# Designing a nanobody against PhnH

The target is the phosphonate C-P lyase system protein PhnH from Hyphomicrobiales.

Target sequence: MNIASPPSLAPRPAPGTVHADAQAFRGLLRALSRPGEIVALAGRAEPACPLPPAVAAIAHCLLDFDTPVWLDAVFRVAAVRRYLELACAAPLAEEPGAASFALIGGVDAMPPLEAFRPGEPNDPDRSATLVLCVASLVGGSPVRLLGPGIKTSTTLSPEGLPAWFWPAWDRNSRSFPLGVDILVTDGACVVGLPRTTRRS

Starting nanobody, numbered sequentially rather than by an antibody scheme: QVQLQESGGGLVQAGGSLRLSCAASGSTFSIFSMGWYRQAPGKQRELVAVIYSRFKFYADSVKGRFTISRDNAKNTVYLQMDSLRPEDTAVYYCNALVISDGPEDYWGQGTQVTVSS

Every structure and every statement about binding here is a prediction drawn from a modelled interface, not a measurement.

## 1. R54Y/F55L

Both edits lie in CDR2 of the starting design, our first reference. Binder R54 hydrogen-bonds to target S100 and sits near the like charges of target R117 and R126, while binder F55 rests against target L62 and F101.

By the model, this variant is far less likely to bind. It has no reliable pose to inspect, and either edit could be responsible. The reference stays.

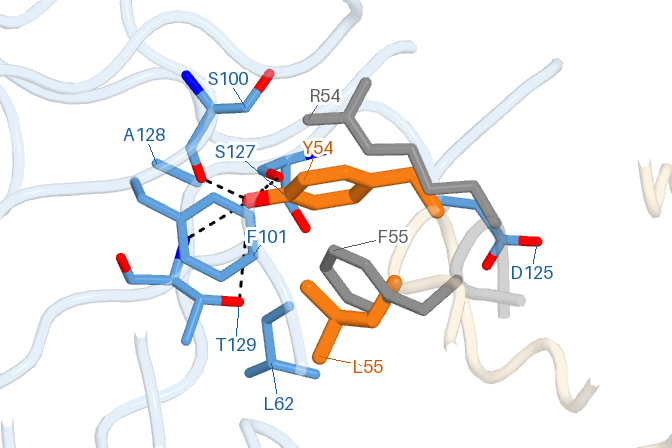
R54Y/F55L near target L62, S100, F101 and D125, with old side chains in gray, new ones in orange and target residues in blue. In every panel, a dashed line is a polar contact in that particular model; the text goes by what most predictions agree on, which may be fewer bonds.

## 2. R54Y

Here tyrosine replaces binder R54 alone, removing the arginine that bonds to target S100 and its nearby positive charge.

The variant ranks far lower and is dropped. Again the model finds no convincing pose, so R54Y is damaging even with F55 intact. A rigid aromatic ring may fit poorly in this polar spot, though no contacts are available to confirm it.

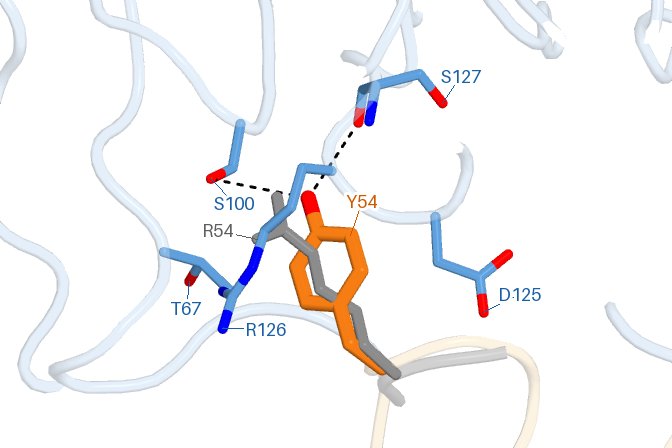
R54Y with target T67, S100, D125 and R126.

## 3. S100R

Binder S100, in CDR3, only grazes target P148 and G149. The edit makes it a long, positively charged arginine.

The ranking is essentially unchanged, and the reference stands. R100 forms a backbone-to-backbone hydrogen bond with target G149, while binder framework residue L47 loses contact with target R26. Such a bond needs no particular side chain, so the arginine probably adds little.

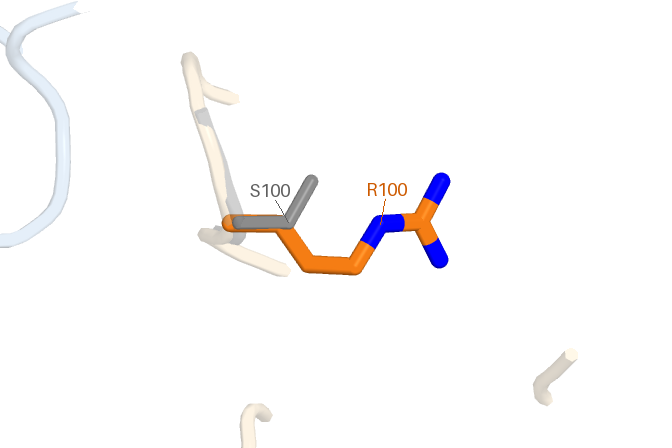
S100R, with no target residue close enough to be drawn.

## 4. P103A

Binder P103, further along CDR3, lies against target S33 and R34 at the end of a helix. It becomes alanine.

The modelled interface improves, and this variant becomes the reference. A103 keeps those contacts and hydrogen-bonds to R34 through its backbone, while binder L97 now reaches target S33. Removing the proline ring frees the backbone, and the remaining methyl group takes little room. Together these may let the loop settle more closely.

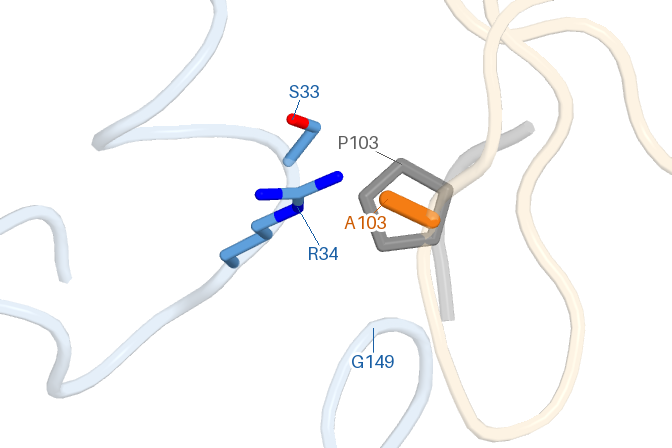
P103A beside target S33, R34 and G149.

## 5. I99V

Binder I99, in CDR3, touches target S33 and P148. Valine keeps its branch at the beta carbon but is one carbon smaller.

This edit is computed to be favorable and joins P103A in the reference. V99 keeps S33 but no longer reaches P148, and binder F32 loses a contact with target L29. The contacts alone do not explain the gain, although a compact side chain may be easier to accommodate here.

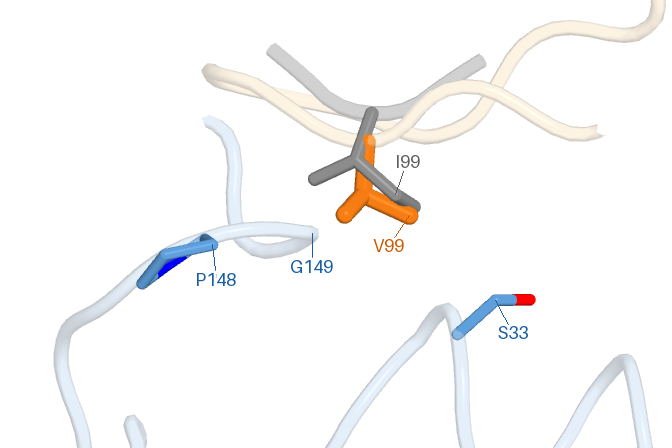
I99V with target S33, P148 and G149.

## 6. F55Y/A103N

Binder F55 sits against the hydrophobic target residues L62 and F101, and binder A103 against target S33. Both edits add polar groups.

The modelled interface deteriorates sharply, so neither is kept. Y55 retains its neighbors and adds a hydrogen bond to target T129. N103 bonds to target S33 and touches R34, but binder L97 loses S33. The new bonds may not repay the cost of burying polar atoms or crowding the loop, and we cannot separate the two edits.

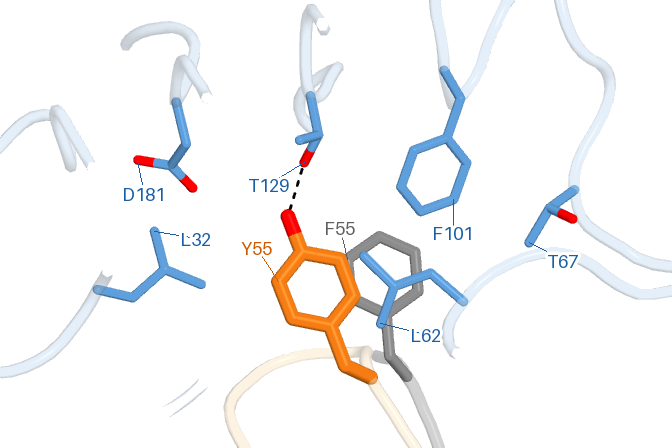
F55Y among target L32, L62, T67, F101, T129 and D181.

## 7. F32G/Y52F

Binder F32, in CDR1, covers target L32 and S33, and binder Y52, in CDR2, meets target L29 and L32. The edits remove the first side chain and the hydroxyl of the second.

The result ranks far below the reference and is set aside. The pose shifts, G32 has no consistent contact, and binder V99 leaves target S33. Since F52 keeps the tyrosine's partners, lost packing at binder position 32 is a plausible cause, but neither edit is tested alone.

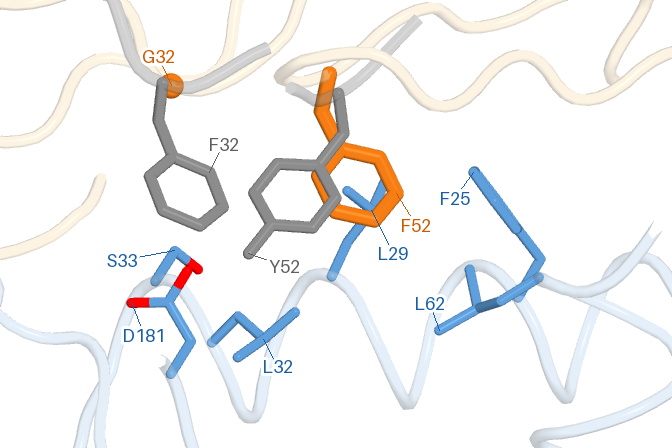
F32G/Y52F with target F25, L29, L32 and S33.

## 8. L97V

Binder L97, in CDR3, leans on target S33. Valine shortens its reach.

The variant is about as likely to bind, by the model, and the reference keeps leucine. V97 only brushes S33. Binder V99 gains contact with target G149, and binder D101 trades its backbone bond with target K151 for a bond to the backbone of T152. These adjustments may offset one another.

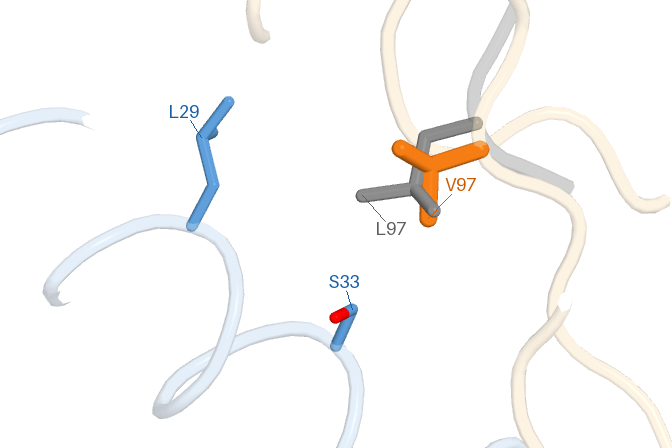
L97V near target L29 and S33.

## 9. A103L

Binder A103 places a methyl group against target S33. Leucine puts a larger, branched hydrophobic group there.

The edit is computed to be strongly unfavorable and is discarded. No dependable pose emerges. One reasonable inference is that there is too little room for leucine beside target S33 and R34.

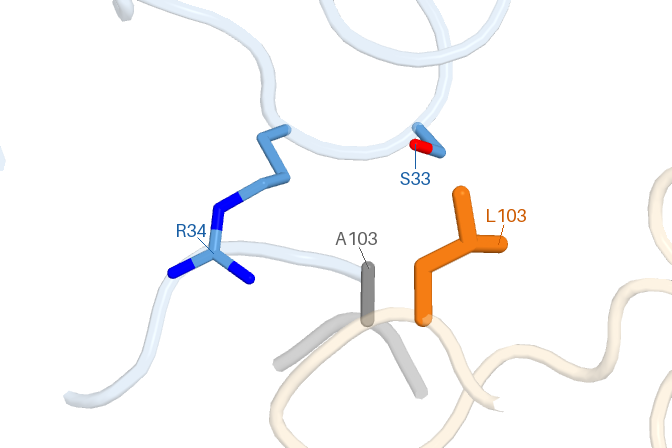
A103L beside target S33 and R34.

## 10. S100Y/A103E

Both positions are in CDR3. Binder S100 now shares a backbone hydrogen bond with target G149, and binder A103 touches target S33.

This pair ranks much lower, leaving the reference in place. Y100 keeps the backbone bond. E103 hydrogen-bonds to target S33 and forms a salt bridge with R34, yet binder L97 loses S33, as it does with N103. Crowding at position 103 would fit the earlier variants, though the tyrosine may contribute. A salt bridge is no guarantee of better predicted binding.

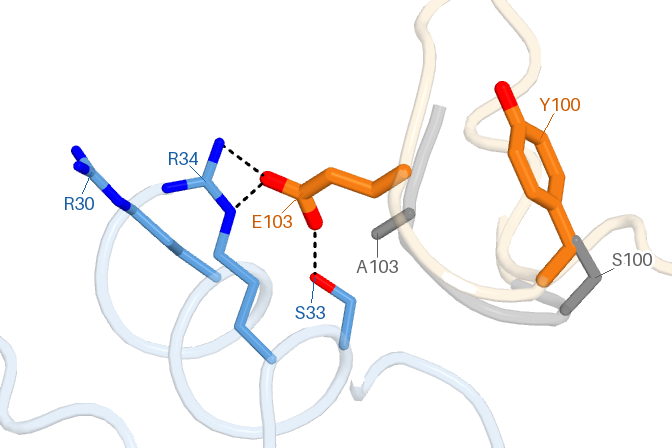
S100Y/A103E with target R30, S33 and R34.

## 11. A103G

Glycine removes the methyl group with which binder A103 meets target S33.

By the model, the variant is less likely to bind, so alanine stays. The backbones of binder G102 and G103 bond to target R34, and the backbone bond with target G149 moves from binder S100 to V99. Binder D101 loses its hold on target K151. Consecutive glycines may loosen the loop, whereas alanine seems to offer some packing and restraint without bulk.

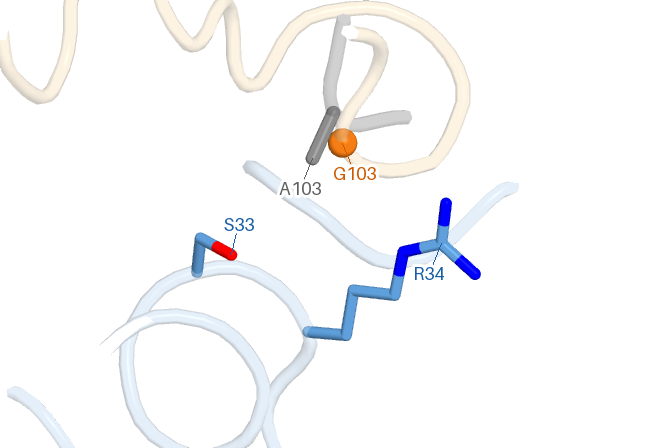
A103G next to target S33 and R34.

## 12. R54T/G102N

In the current reference, binder R54 touches target S100 and bonds to the backbone of target S100, D125 and S127. Binder G102, in CDR3, lightly contacts target G149 and I150.

The modelled interface neither improves nor deteriorates appreciably, and the edits are not retained. T54 rests against target D125, N102 skims G149 and K151, and binder D101 stops packing against K151. Unless the edits compensate for each other, arginine is dispensable at position 54. That suggests tyrosine's problem is its shape more than the missing arginine.

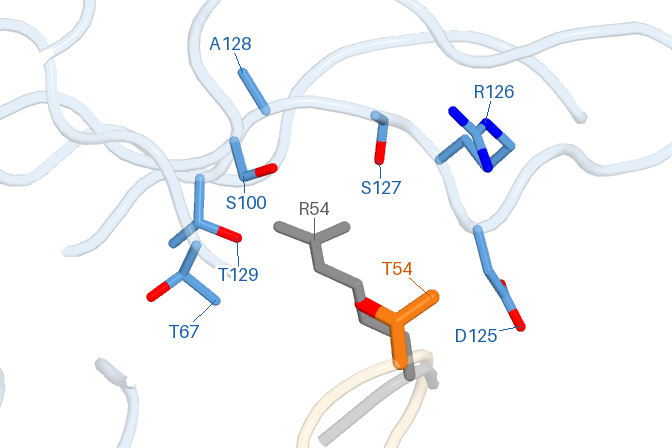
R54T with target S100, D125, R126 and S127.

## 13. F55L

This time binder F55, which lies against target L62 and F101, becomes leucine with no accompanying edit.

The variant falls far lower in the ranking and is not kept. L55 touches the same residues, and binder S53 even gains contact and a hydrogen bond with target D125. The contacts therefore do not account for the drop. A broad, flat phenyl ring may fill this hydrophobic patch better than leucine can.

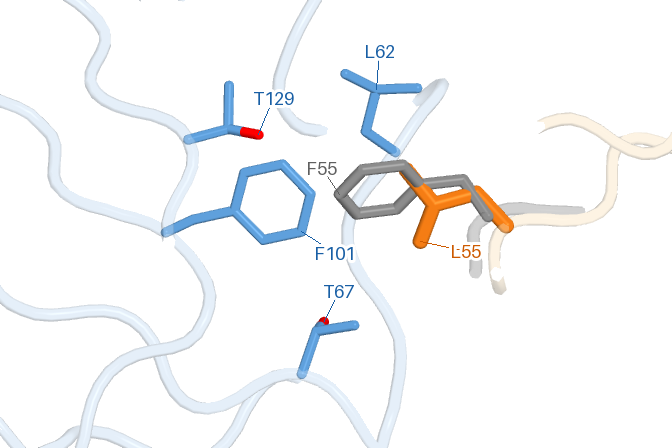
F55L among target L62, T67, F101 and T129.

## 14. V99L

Binder V99 touches target S33. Leucine adds a carbon and moves the branch away from the backbone.

The change is computed to be unfavorable, so valine remains. L99 reaches target P148 as well as S33, and binder S53 gains a hydrogen bond to target D125. Both isoleucine and leucine now rank below valine, which suggests that space here is limited.

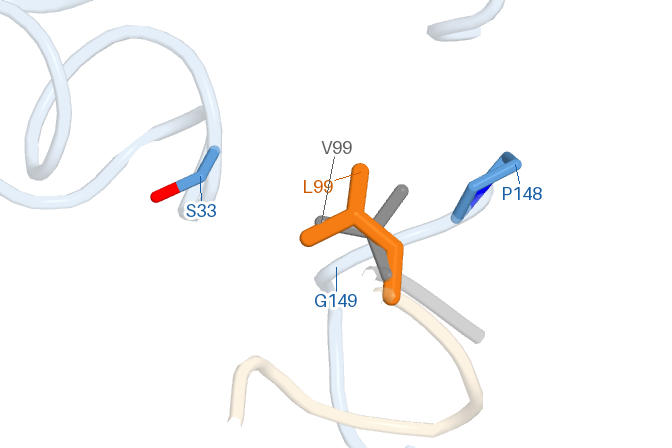
V99L with target S33, P148 and G149.

## 15. F32L/G102E

Binder F32 covers target L32 and S33, while binder G102 makes only glancing contact with target G149 and I150. The edits introduce a smaller hydrophobic residue in CDR1 and a negative charge in CDR3.

The variant is more likely to bind, by the model, and becomes the reference with both edits. Binder L32 keeps the phenylalanine's partners, and E102 just grazes target K151. Binder F55 gains target T129 and binder L97 gains target L29, although binder D101 lets go of K151. Leucine may allow a closer fit, and glutamate may benefit from the nearby lysine, but neither can be credited alone.

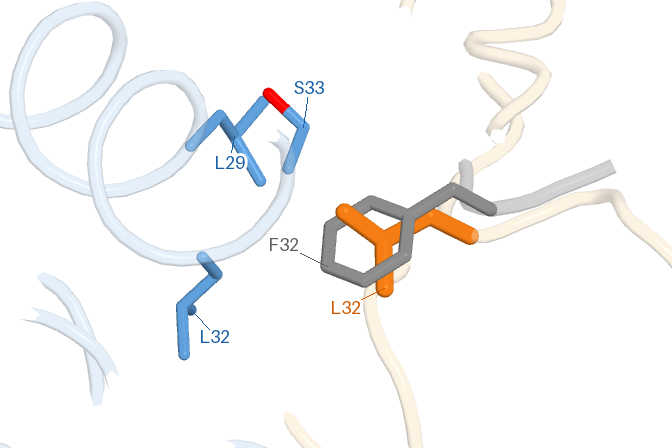
F32L against target L29, L32 and S33.

## 16. S53N

Binder S53, in CDR2, has only slight contact with target D125. Asparagine offers a longer polar side chain.

The ranking hardly moves, and serine stays. N53 lies against D125 and hydrogen-bonds to target D181. Binder Y52 also bonds to D181, binder N72 bonds to D125, and binder F55 reaches target S100. Meanwhile binder L47 loses target F25, and binder D101 loses its backbone bond with target I150. The gains near CDR2 appear to be balanced by losses elsewhere.

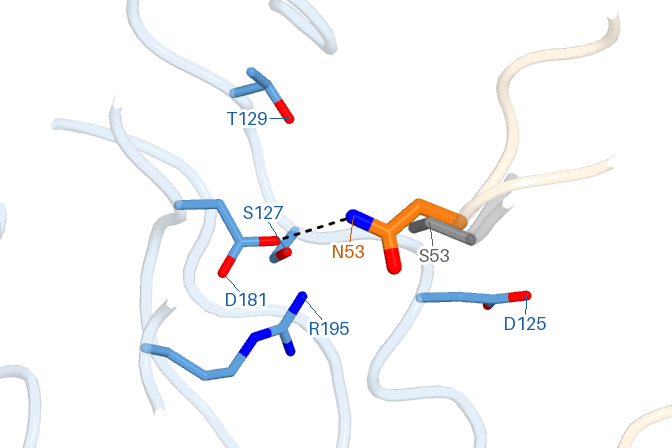
S53N with target D125, S127, T129 and D181.

## 17. V99L

This edit returns in the reference carrying F32L/G102E, where binder V99 touches both target S33 and P148.

The modelled interface deteriorates greatly, and valine is retained. L99 has the same partners, but binder L97 loses target L29. Because valine already reaches P148, the larger side chain gains no new neighbor and may push the loop away from the helix.

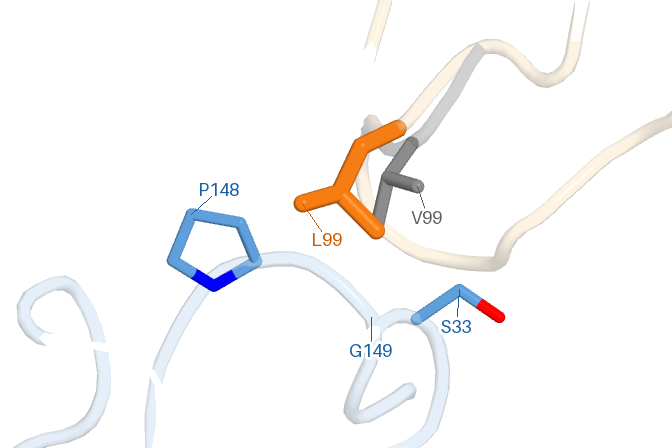
V99L beside target S33, P148 and G149.

## 18. L32Y/D101E

Binder L32 sits against target L32 and S33, and binder D101, in CDR3, shares a backbone hydrogen bond with target I150. Both edits enlarge the side chain.

The pair is computed to be highly unfavorable and is dropped. Y32 keeps S33 but loses target L32, while E101 makes backbone bonds with I150 and K151. Binder L47 loses target F25, and binder F55 loses target T129. Tyrosine may disturb the hydrophobic fit, though the glutamate could share the blame.

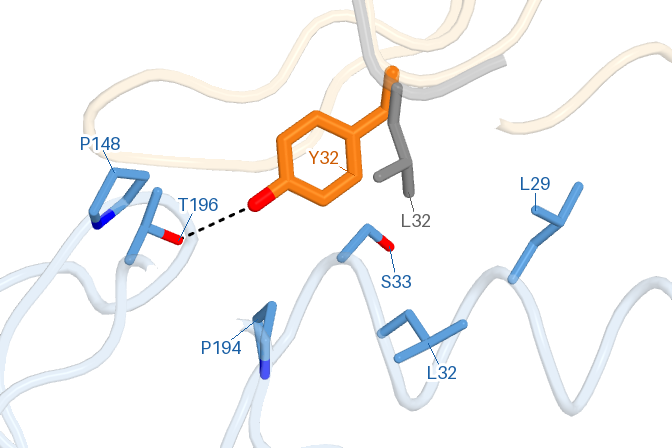
L32Y with target L29, L32, S33 and P148.

## What the predictions favor

The best design is variant 15, carrying F32L/I99V/G102E/P103A. It ranks far higher than the start, and its interface is predicted with confidence.

Final sequence: QVQLQESGGGLVQAGGSLRLSCAASGSTFSILSMGWYRQAPGKQRELVAVIYSRFKFYADSVKGRFTISRDNAKNTVYLQMDSLRPEDTAVYYCNALVVSDEAEDYWGQGTQVTVSS

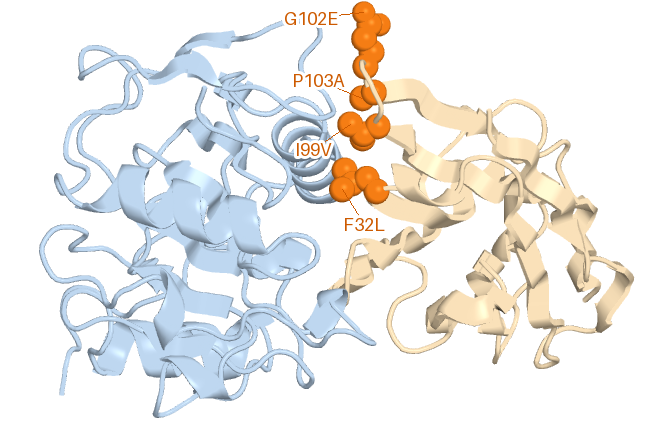
The final complex, with the target in pale blue, the binder in pale orange and the side chains that differ from the start as orange spheres.

The predictions favor hydrophobic cover over the target helix that carries F25, L29, L32 and S33. Binder L32, L47, V50, Y52, F57 and L97 supply it, although L47, V50 and F57 are never varied. Beside this helix, target L62 and F101 favor phenylalanine at binder position 55. Leucine is a poor substitute there. At binder position 32, leucine appears in the best design, while glycine and tyrosine appear only in much lower-ranked pairs.

Around target S33, compact side chains do best: valine at binder position 99 and alanine at 103. The model disfavors isoleucine or leucine at 99, and proline, glycine or leucine at 103. Asparagine and glutamate at 103 also fare badly, though only tested alongside other edits.

Binder S100 and D101 hold target G149 and I150 through backbone hydrogen bonds, and position 100 tolerates arginine. Polar side chains suit binder positions 53 and 54 near target D125, where framework R70 also forms a salt bridge, but tyrosine at 54 is best avoided. Overall, the predictions favor a close fit of size and shape, and extra hydrogen bonds or salt bridges do not by themselves raise a design's rank.